Designing a minibinder for a mycobacterial MmoB/DmpM family protein

The target is an MmoB/DmpM family protein from Mycobacteriaceae.

Target sequence: MTEIEPRVRMVGIDLQDTDEARSIIDALEQDNPDAVIRRMPGMVKVQGPRKLVLLRSTVEELRGQEWDTQDLQLSLISLSGNVSSWDEDEIVLEWEH

Starting binder: SEEVMKAAAIRREAYALAKKKKLPPSIKKEIHEYLLEVLQKIPDPQNQIILYKKLLEYIKKQQ

The two are predicted to dock like this:
Amino acid sequence: MTEIEPRVRMVGIDLQDTDEARSIIDALEQDNPDAVIRRMPGMVKVQGPRKLVLLRSTVEELRGQEWDTQDLQLSLISLSGNVSSWDEDEIVLEWEH
Amino acid sequence: SEEVMKAAAIRREAYALAKKKKLPPSIKKEIHEYLLEVLQKIPDPQNQIILYKKLLEYIKKQQ
């Protein structure tokens, strides 16, 4: 058997494992059904094939209150991939260059 | 990695302080662009720490 899986470009967001990050993690999971969530001590790694989208509207719905997309900085540990958009409505990561 | 977590902590401190100070929108935009540029373009966490500490000191000096 000589199967070679096609390489899929993964993007990733690593977040603190805190209550404040929970709505962000849930929003990523809801809006990126192909994403893989890995929980580690103190950290949650969210990885998706080629693209991850974090929507303000989804986070606000899950929080029950307003959320500024820049407040991702409060939970963020690291990013893997290119940030193609970070505005008031969304944060989008697309494949790593 | 302890350096990755330390860099993230300093970045969070810089962001939180900038938010607390209610800086002018143009200055906040510059700070946010700096944070993103370091996060994306500087792979070495020790260099990230240096740059985030410089940003933190810059923010502390704002009115």
């Amino acid at each position: 058997m000589t199967e070679i899986e096609p390489r899929v470009r993964m993007v990733g967001i690593d977040l603190q494992d805190t209550d404040e990050a929970r709505s962000i993690i849930d929003a990523l999971e809801q809006d990126n059904p192909d994403a893989v969530i890995r929980r580690m001590p103190g950290m949650v790694k969210v990885q998706g094939p080629r693209k991850l989208v974090l929507l303000r509207s989804t986070v606000e719905e899950l929080r029950g209150q307003e959320w500024d997309t820049q407040d991702l900085q409060l939970s963020l540990i690291s990013l893997s991939g290119n940030v193609s958009s970070w505005d008031e409505d969304e944060i989008v990561l697309e494949w790593e260059h | 990695s302890e350096e990755v977590m330390k860099a993230a902590a300093i970045r969070r401190e810089a962001y939180a302080l900038a938010k607390k100070k209610k800086l002018p929108p143009s200055i906040k935009k510059e700070i946010h662009e700096y944070l993103l540029e370091v996060l994306q373009k500087i792979p070495d966490p020790q260099n990230q720490i240096i740059l985030y500490k410089k940003l933190l000191e810059y923010i502390k000096k704002q009115q």

All structures here are predictions, and whether a swap strengthens, weakens or maintains binding was decided by computation, not measurement.

1. Problem: In the binder's first helix, Y15 lies against target Q70, D71, Q73 and L74, hydrogen-bonding to Q70 and D71, while A16 grazes target L74. What does Y15H+A16E do? Solution: The modelled interface deteriorates sharply, and no reliable binding pose emerges. A smaller ring and a charge beside a leucine could each be responsible. The starting binder remains the incumbent, the best design so far.

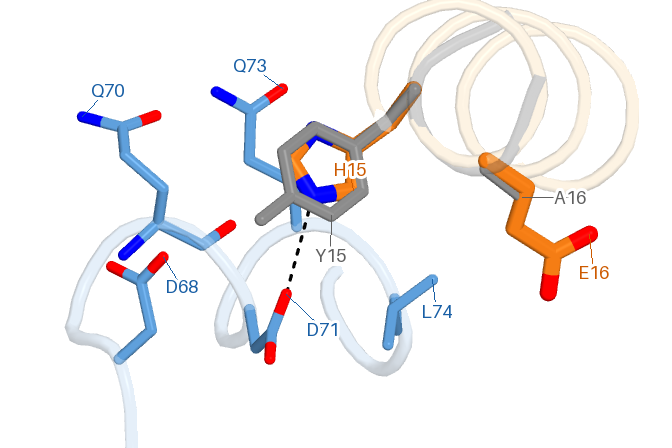
Y15H+A16E near target Q70, D71, Q73 and L74, with old side chains gray, new ones orange and target residues blue. In every panel, a dashed line is a polar contact in that particular model; only those that persist from model to model count as bonds in the text.

2. Problem: Binder H32, in the second helix, touches target Q70, as does Y15. How does Y15F+H32N fare? Solution: The modelled interface deteriorates. N32 still meets Q70, and F15 covers the same patch as tyrosine but without its hydrogen bonds, a plausible cause.

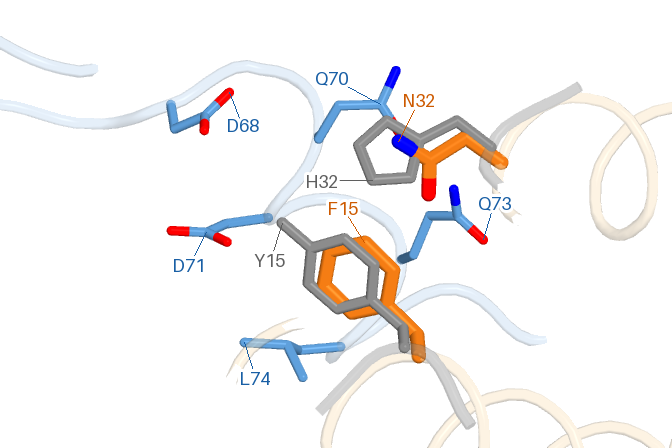
Y15F+H32N beside target Q70, D71, Q73 and L74.

3. Problem: Binder M5, in the first helix, rests on target I77, and L39, in the second, on target L76 and L79. What follows from M5F+L39R? Solution: A large deterioration of the modelled interface. F5 keeps I77, but R39 loses L76, and binder L36 leaves target W86. A charge among leucines is probably unfavorable, though neither swap is tested alone.

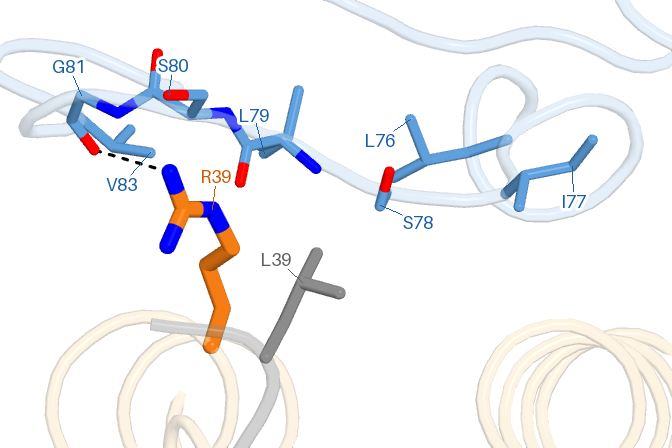
L39R near target L76, L79 and V83.

4. Problem: Along the binder's second helix, H32 contacts target Q70 and L35 contacts target Q73. How does H32M+L35Y compare with the incumbent? Solution: The modelled interface deteriorates badly. Both contacts survive, but binder R11 loses its hydrogen bond to the Q73 side chain. The replacements may disturb the fit around that glutamine.

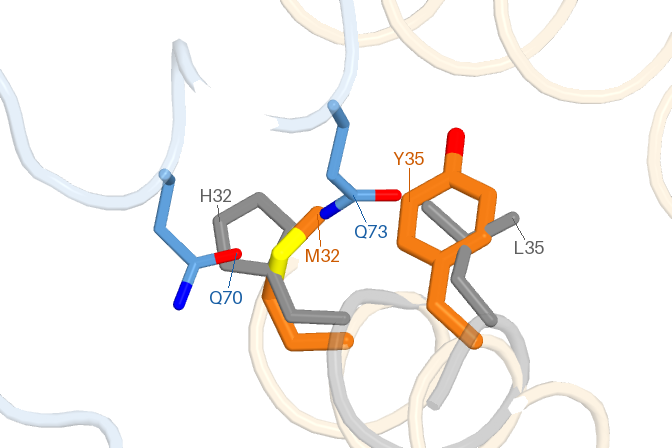
H32M+L35Y with target Q70 and Q73.

5. Problem: In the binder's first helix, R11 leans on target L76 and hydrogen-bonds to Q73 and the backbone of L76 and I77. Binder L39 touches target L76 and L79. What comes of R11Y+L39A? Solution: The modelled interface deteriorates severely, leaving no trustworthy pose. Tyrosine is unlikely to reproduce arginine's fan of hydrogen bonds, and alanine offers little nonpolar surface, so either could contribute.

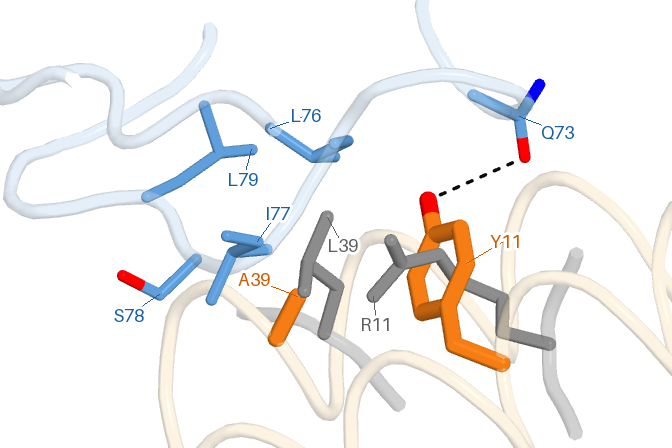
R11Y+L39A near target Q73, L76, I77 and L79.

6. Problem: Binder Y15 hydrogen-bonds to the backbone of target Q70 and D71 and to the D71 side chain. What does Y15F do alone? Solution: The modelled interface deteriorates. The ring keeps its neighbors, and binder H32 gains a hydrogen bond to Q70 and contact with target W86. These apparently cannot offset the lost hydroxyl in this setting.

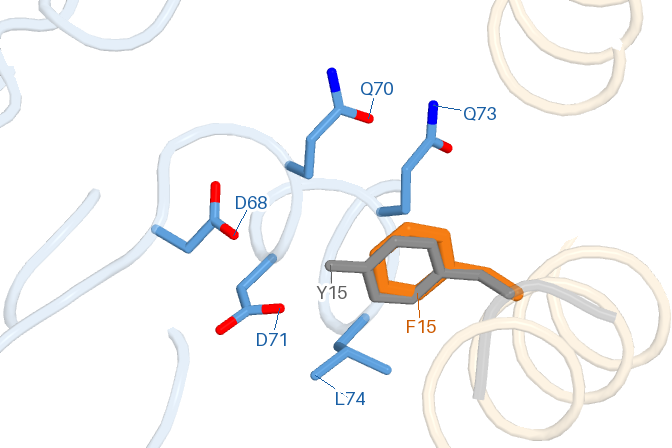
Y15F beside target Q70, D71, Q73 and L74.

7. Problem: Binder R12, in the first helix, hydrogen-bonds to target Q16 and lies against Q16 and L74. What is the effect of R12M? Solution: The modelled interface improves, and this design becomes the incumbent. M12 gives up the hydrogen bond but extends its contacts to target S75 and L76, while binder R11 trades a backbone bond from I77 to Q73. A flexible nonpolar chain seems to suit this leucine-lined patch.

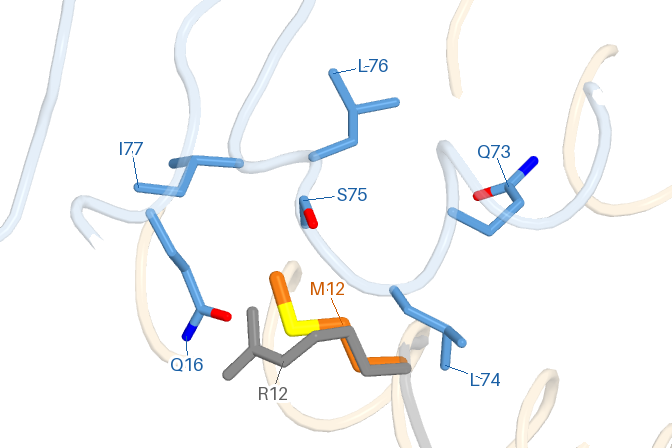
R12M among target Q16, L74, S75 and L76.

8. Problem: Binder M12 spans target Q16, L74, S75 and L76. Where does M12S lead? Solution: The modelled interface deteriorates greatly. S12 hydrogen-bonds to Q16 and the L74 backbone but leaves S75 and L76. Binder R11 also loses L76, and binder Q40 loses its bond to the target V83 backbone. Filling this space likely matters more than adding hydrogen bonds.

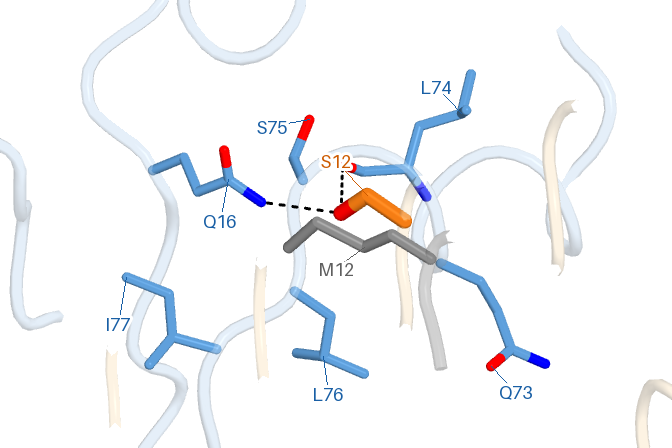
M12S among target Q16, L74, S75 and L76.

9. Problem: In the binder's second helix, K28 has no lasting target contact, while L39 meets target L76 and L79. How does K28V+L39F perform? Solution: There is a steep deterioration in the modelled interface. V28 brushes target Q70, F39 keeps both leucines, and binder Q40 no longer rests against target V83. These modest changes leave the size of the decline unexplained.

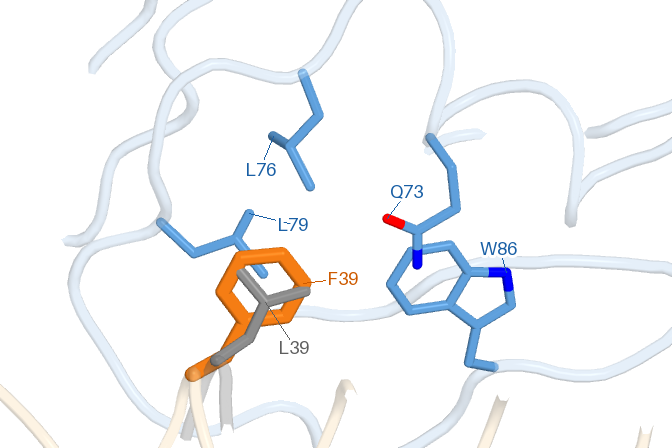
L39F near target L76, L79 and W86.

10. Problem: Binder Y15 bonds to target Q70 and D71, and L36, in the second helix, lies against target V83 and W86. What does Y15F+L36V yield? Solution: The modelled interface improves, giving a new incumbent. F15 leaves D71, V36 retains only W86, and binder L39 loses target L76. However, binder H32 now touches W86 and hydrogen-bonds to target Q73. The smaller valine may let the helix settle differently. Y15F alone hurt before R12M was present, so the credit cannot be assigned cleanly.

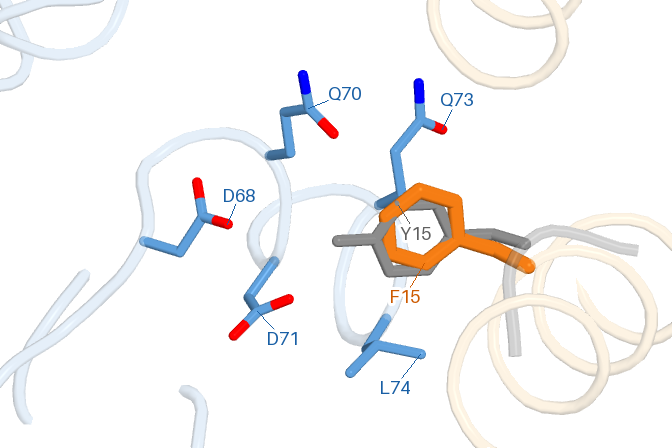
Y15F near target Q70, D71, Q73 and L74.

11. Problem: Binder L35 touches target Q73, and L39 now touches only target L79. What happens with L35M+L39F? Solution: The modelled interface deteriorates markedly. M35 keeps Q73 and F39 adds target L76, but binder H32 loses its hydrogen bond and contact with Q73. That loss may contribute, though the swaps' shares are unclear.

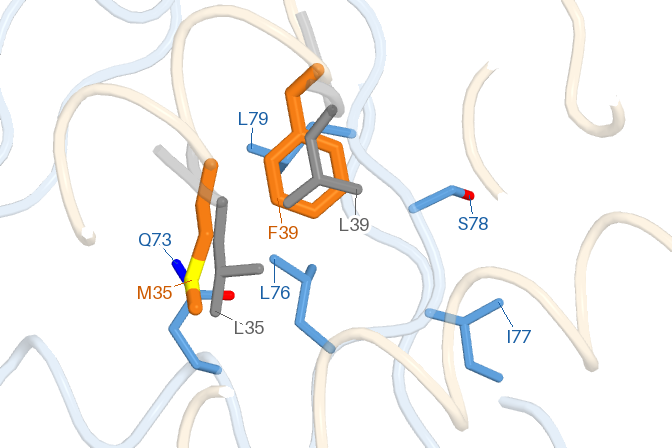
L35M+L39F near target Q73, L76 and L79.

12. Problem: Binder K28 just skims target Q70, and Q46, in the third helix, makes no persistent target contact. How does K28V+Q46E fare? Solution: The modelled interface deteriorates drastically, and the binder cannot be placed with confidence. Direct contacts offer no explanation. Valine's weak helix preference or the shift in charge might matter.

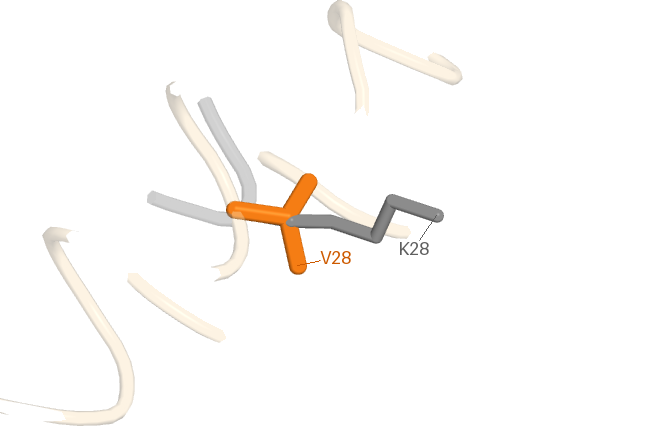
K28V overlaid on the earlier design's pose, with no target residue near enough to draw.

13. Problem: Binder L39 rests on target L79. What does L39F do by itself? Solution: The modelled interface deteriorates heavily. F39 reaches target L76, L79 and W86, while binder H32 exchanges its hold on target Q73 for a hydrogen bond to the W86 backbone. Broader contact evidently does not guarantee a better prediction, and the contacts reveal no clear cause.

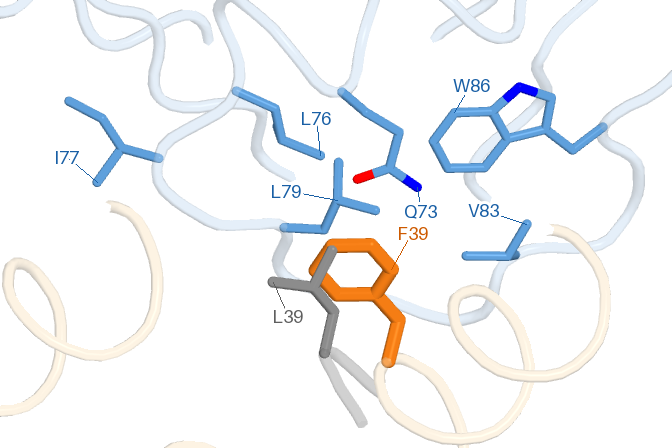
L39F among target L76, L79 and W86.

14. Problem: Binder H32 touches target Q70, Q73 and W86 and hydrogen-bonds to Q73. What results from H32F? Solution: The modelled interface suffers a large deterioration. F32 retains only Q70, and binder R11 loses its bond to the Q73 side chain, as it did in the design containing M32. This site between glutamines probably prefers a polar side chain.

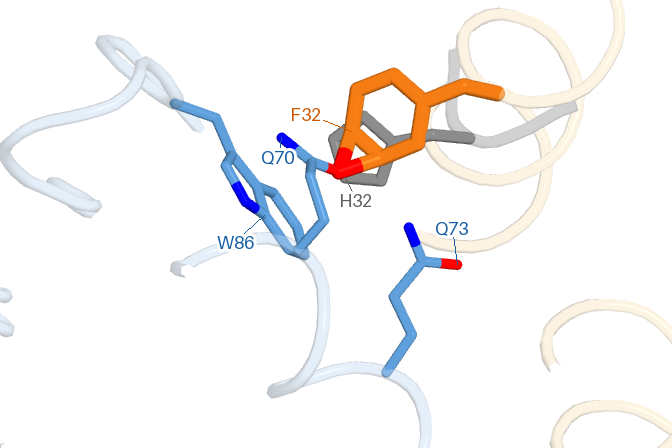
H32F with target Q70, Q73 and W86.

15. Problem: In the binder's second helix, I27 makes no regular target contact, and L39 meets target L79. What about I27L+L39F? Solution: The modelled interface deteriorates sharply, with no dependable pose. L39F alone was already costly on this incumbent, and I27L does not rescue it.

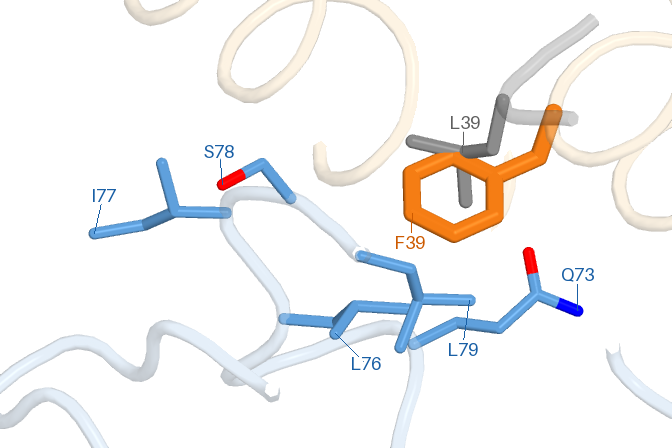
L39F near target L76 and L79.

16. Problem: Binder Y34, also in the second helix, has no sustained target contact, while L39 touches target L79. How does Y34F+L39F turn out? Solution: The modelled interface improves, and this design takes over as incumbent. F39 contacts target L76, L79 and W86, and binder H32 shifts from target Q73 to the W86 backbone, much as with L39F alone. Y34F therefore makes the difference in this pairing, although F34 stays off the target. The contacts do not explain why, but an effect within the binder's own fold is possible.

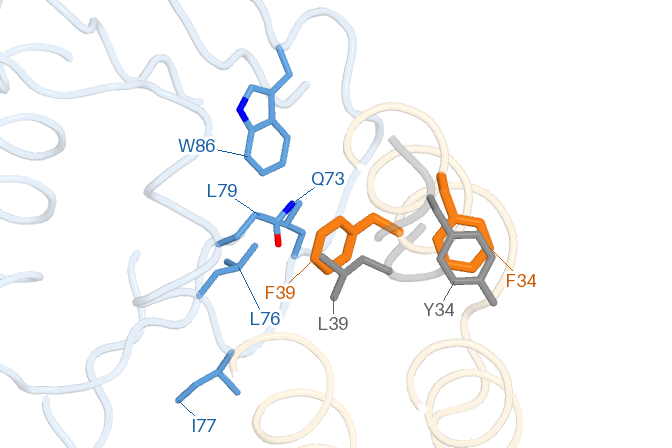
Y34F+L39F with target L76, L79 and W86.

17. Problem: Binder H32 touches target Q70 and W86, bonding to the W86 backbone, and F39 meets target L76, L79 and W86. What does H32S+F39L bring? Solution: The modelled interface holds about level, and the incumbent stays. S32 hydrogen-bonds to Q70 and, through its backbone, to target Q73. L39 touches target L76, S78 and L79, while binder R11 loses L76 and its backbone bond to Q73. Gains and losses may cancel.

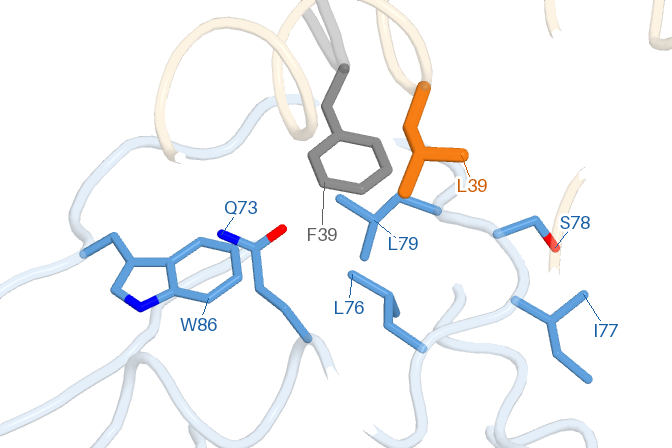
F39L near target L76, S78, L79 and W86.

18. Problem: Binder L35 lies against target Q73, and Q46 has no stable target contact. What is the result of L35M+Q46E? Solution: The modelled interface deteriorates by a wide margin. M35 still meets Q73 and E46 stays clear of the target, so the contacts give no reason. Each swap appeared in an earlier poor design, but neither is tested alone.

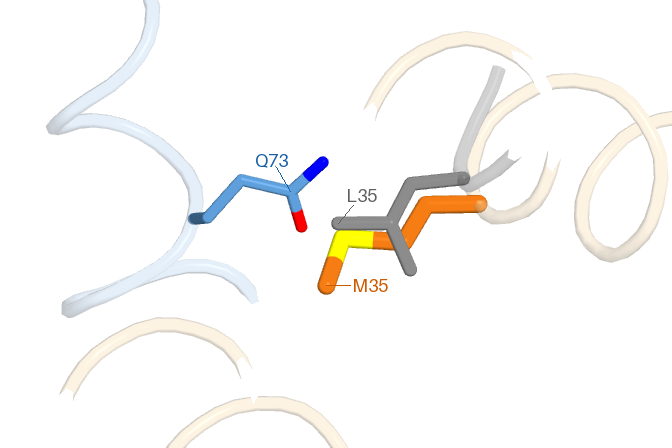
L35M beside target Q73.

19. Problem: Binder F15 covers target Q70, D71, Q73 and L74, while K28 has no consistent target contact. How does F15Y+K28L compare? Solution: The modelled interface deteriorates. Y15 restores hydrogen bonds to D71 and the Q70 backbone, L28 grazes Q70, and binder K19 gains a salt bridge to target D68. These gains do not explain the decline. K28L may be costly, or the hydroxyl may no longer help.

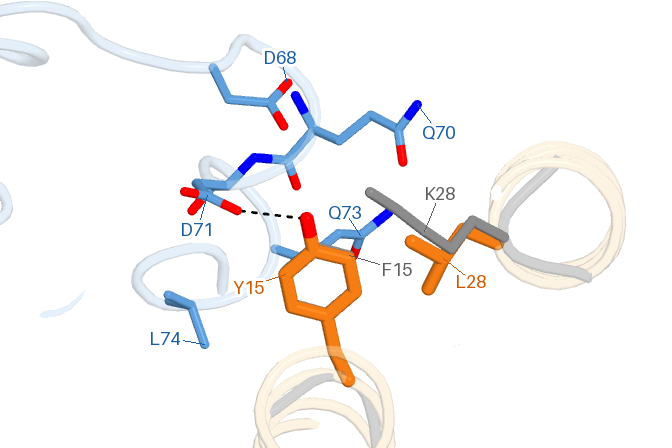
F15Y+K28L near target D68, Q70, D71, Q73 and L74.

Design 16 is the best overall, carrying R12M+Y15F+Y34F+L36V+L39F. Its modelled interface is confidently predicted and greatly improved over the start.

Final binder: SEEVMKAAAIRMEAFALAKKKKLPPSIKKEIHEFLVEVFQKIPDPQNQIILYKKLLEYIKKQQ

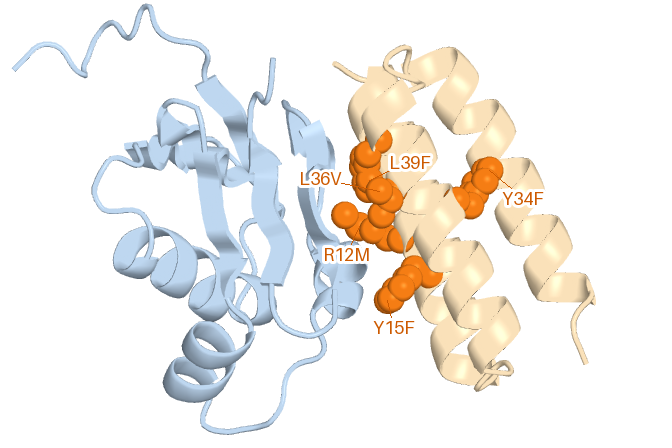
The final complex, with the target pale blue, the binder pale orange and side chains that differ from the start as orange spheres.

The predictions favor two binder helices covering the target's Q70 to L79 stretch and reaching V83 and W86. On the first helix, they favor a long nonpolar residue at 12 against target Q16 and L74 to L76, and an aromatic ring at 15 over Q70, D71, Q73 and L74, with the hydroxyl's value depending on context. The best design also retains binder R11 bonding to target Q73 and L76, M5 and A8 against I77, and K19 paired with D71.

On the second helix, they favor a polar residue at 32 near target Q70, leucine at 35 against Q73, and a compact nonpolar residue at 36 by V83 and W86, with binder Q40 bonding to the V83 backbone. Position 39 suits leucine or phenylalanine against target L76 and L79, but phenylalanine succeeded only alongside binder F34.

The clearest swaps to avoid are serine at 12, phenylalanine at 32 and L39F without Y34F. Replacing binder R11, K28, L35 or Q46, or putting arginine or alanine at 39, also accompanied poorer predictions, though always alongside another swap.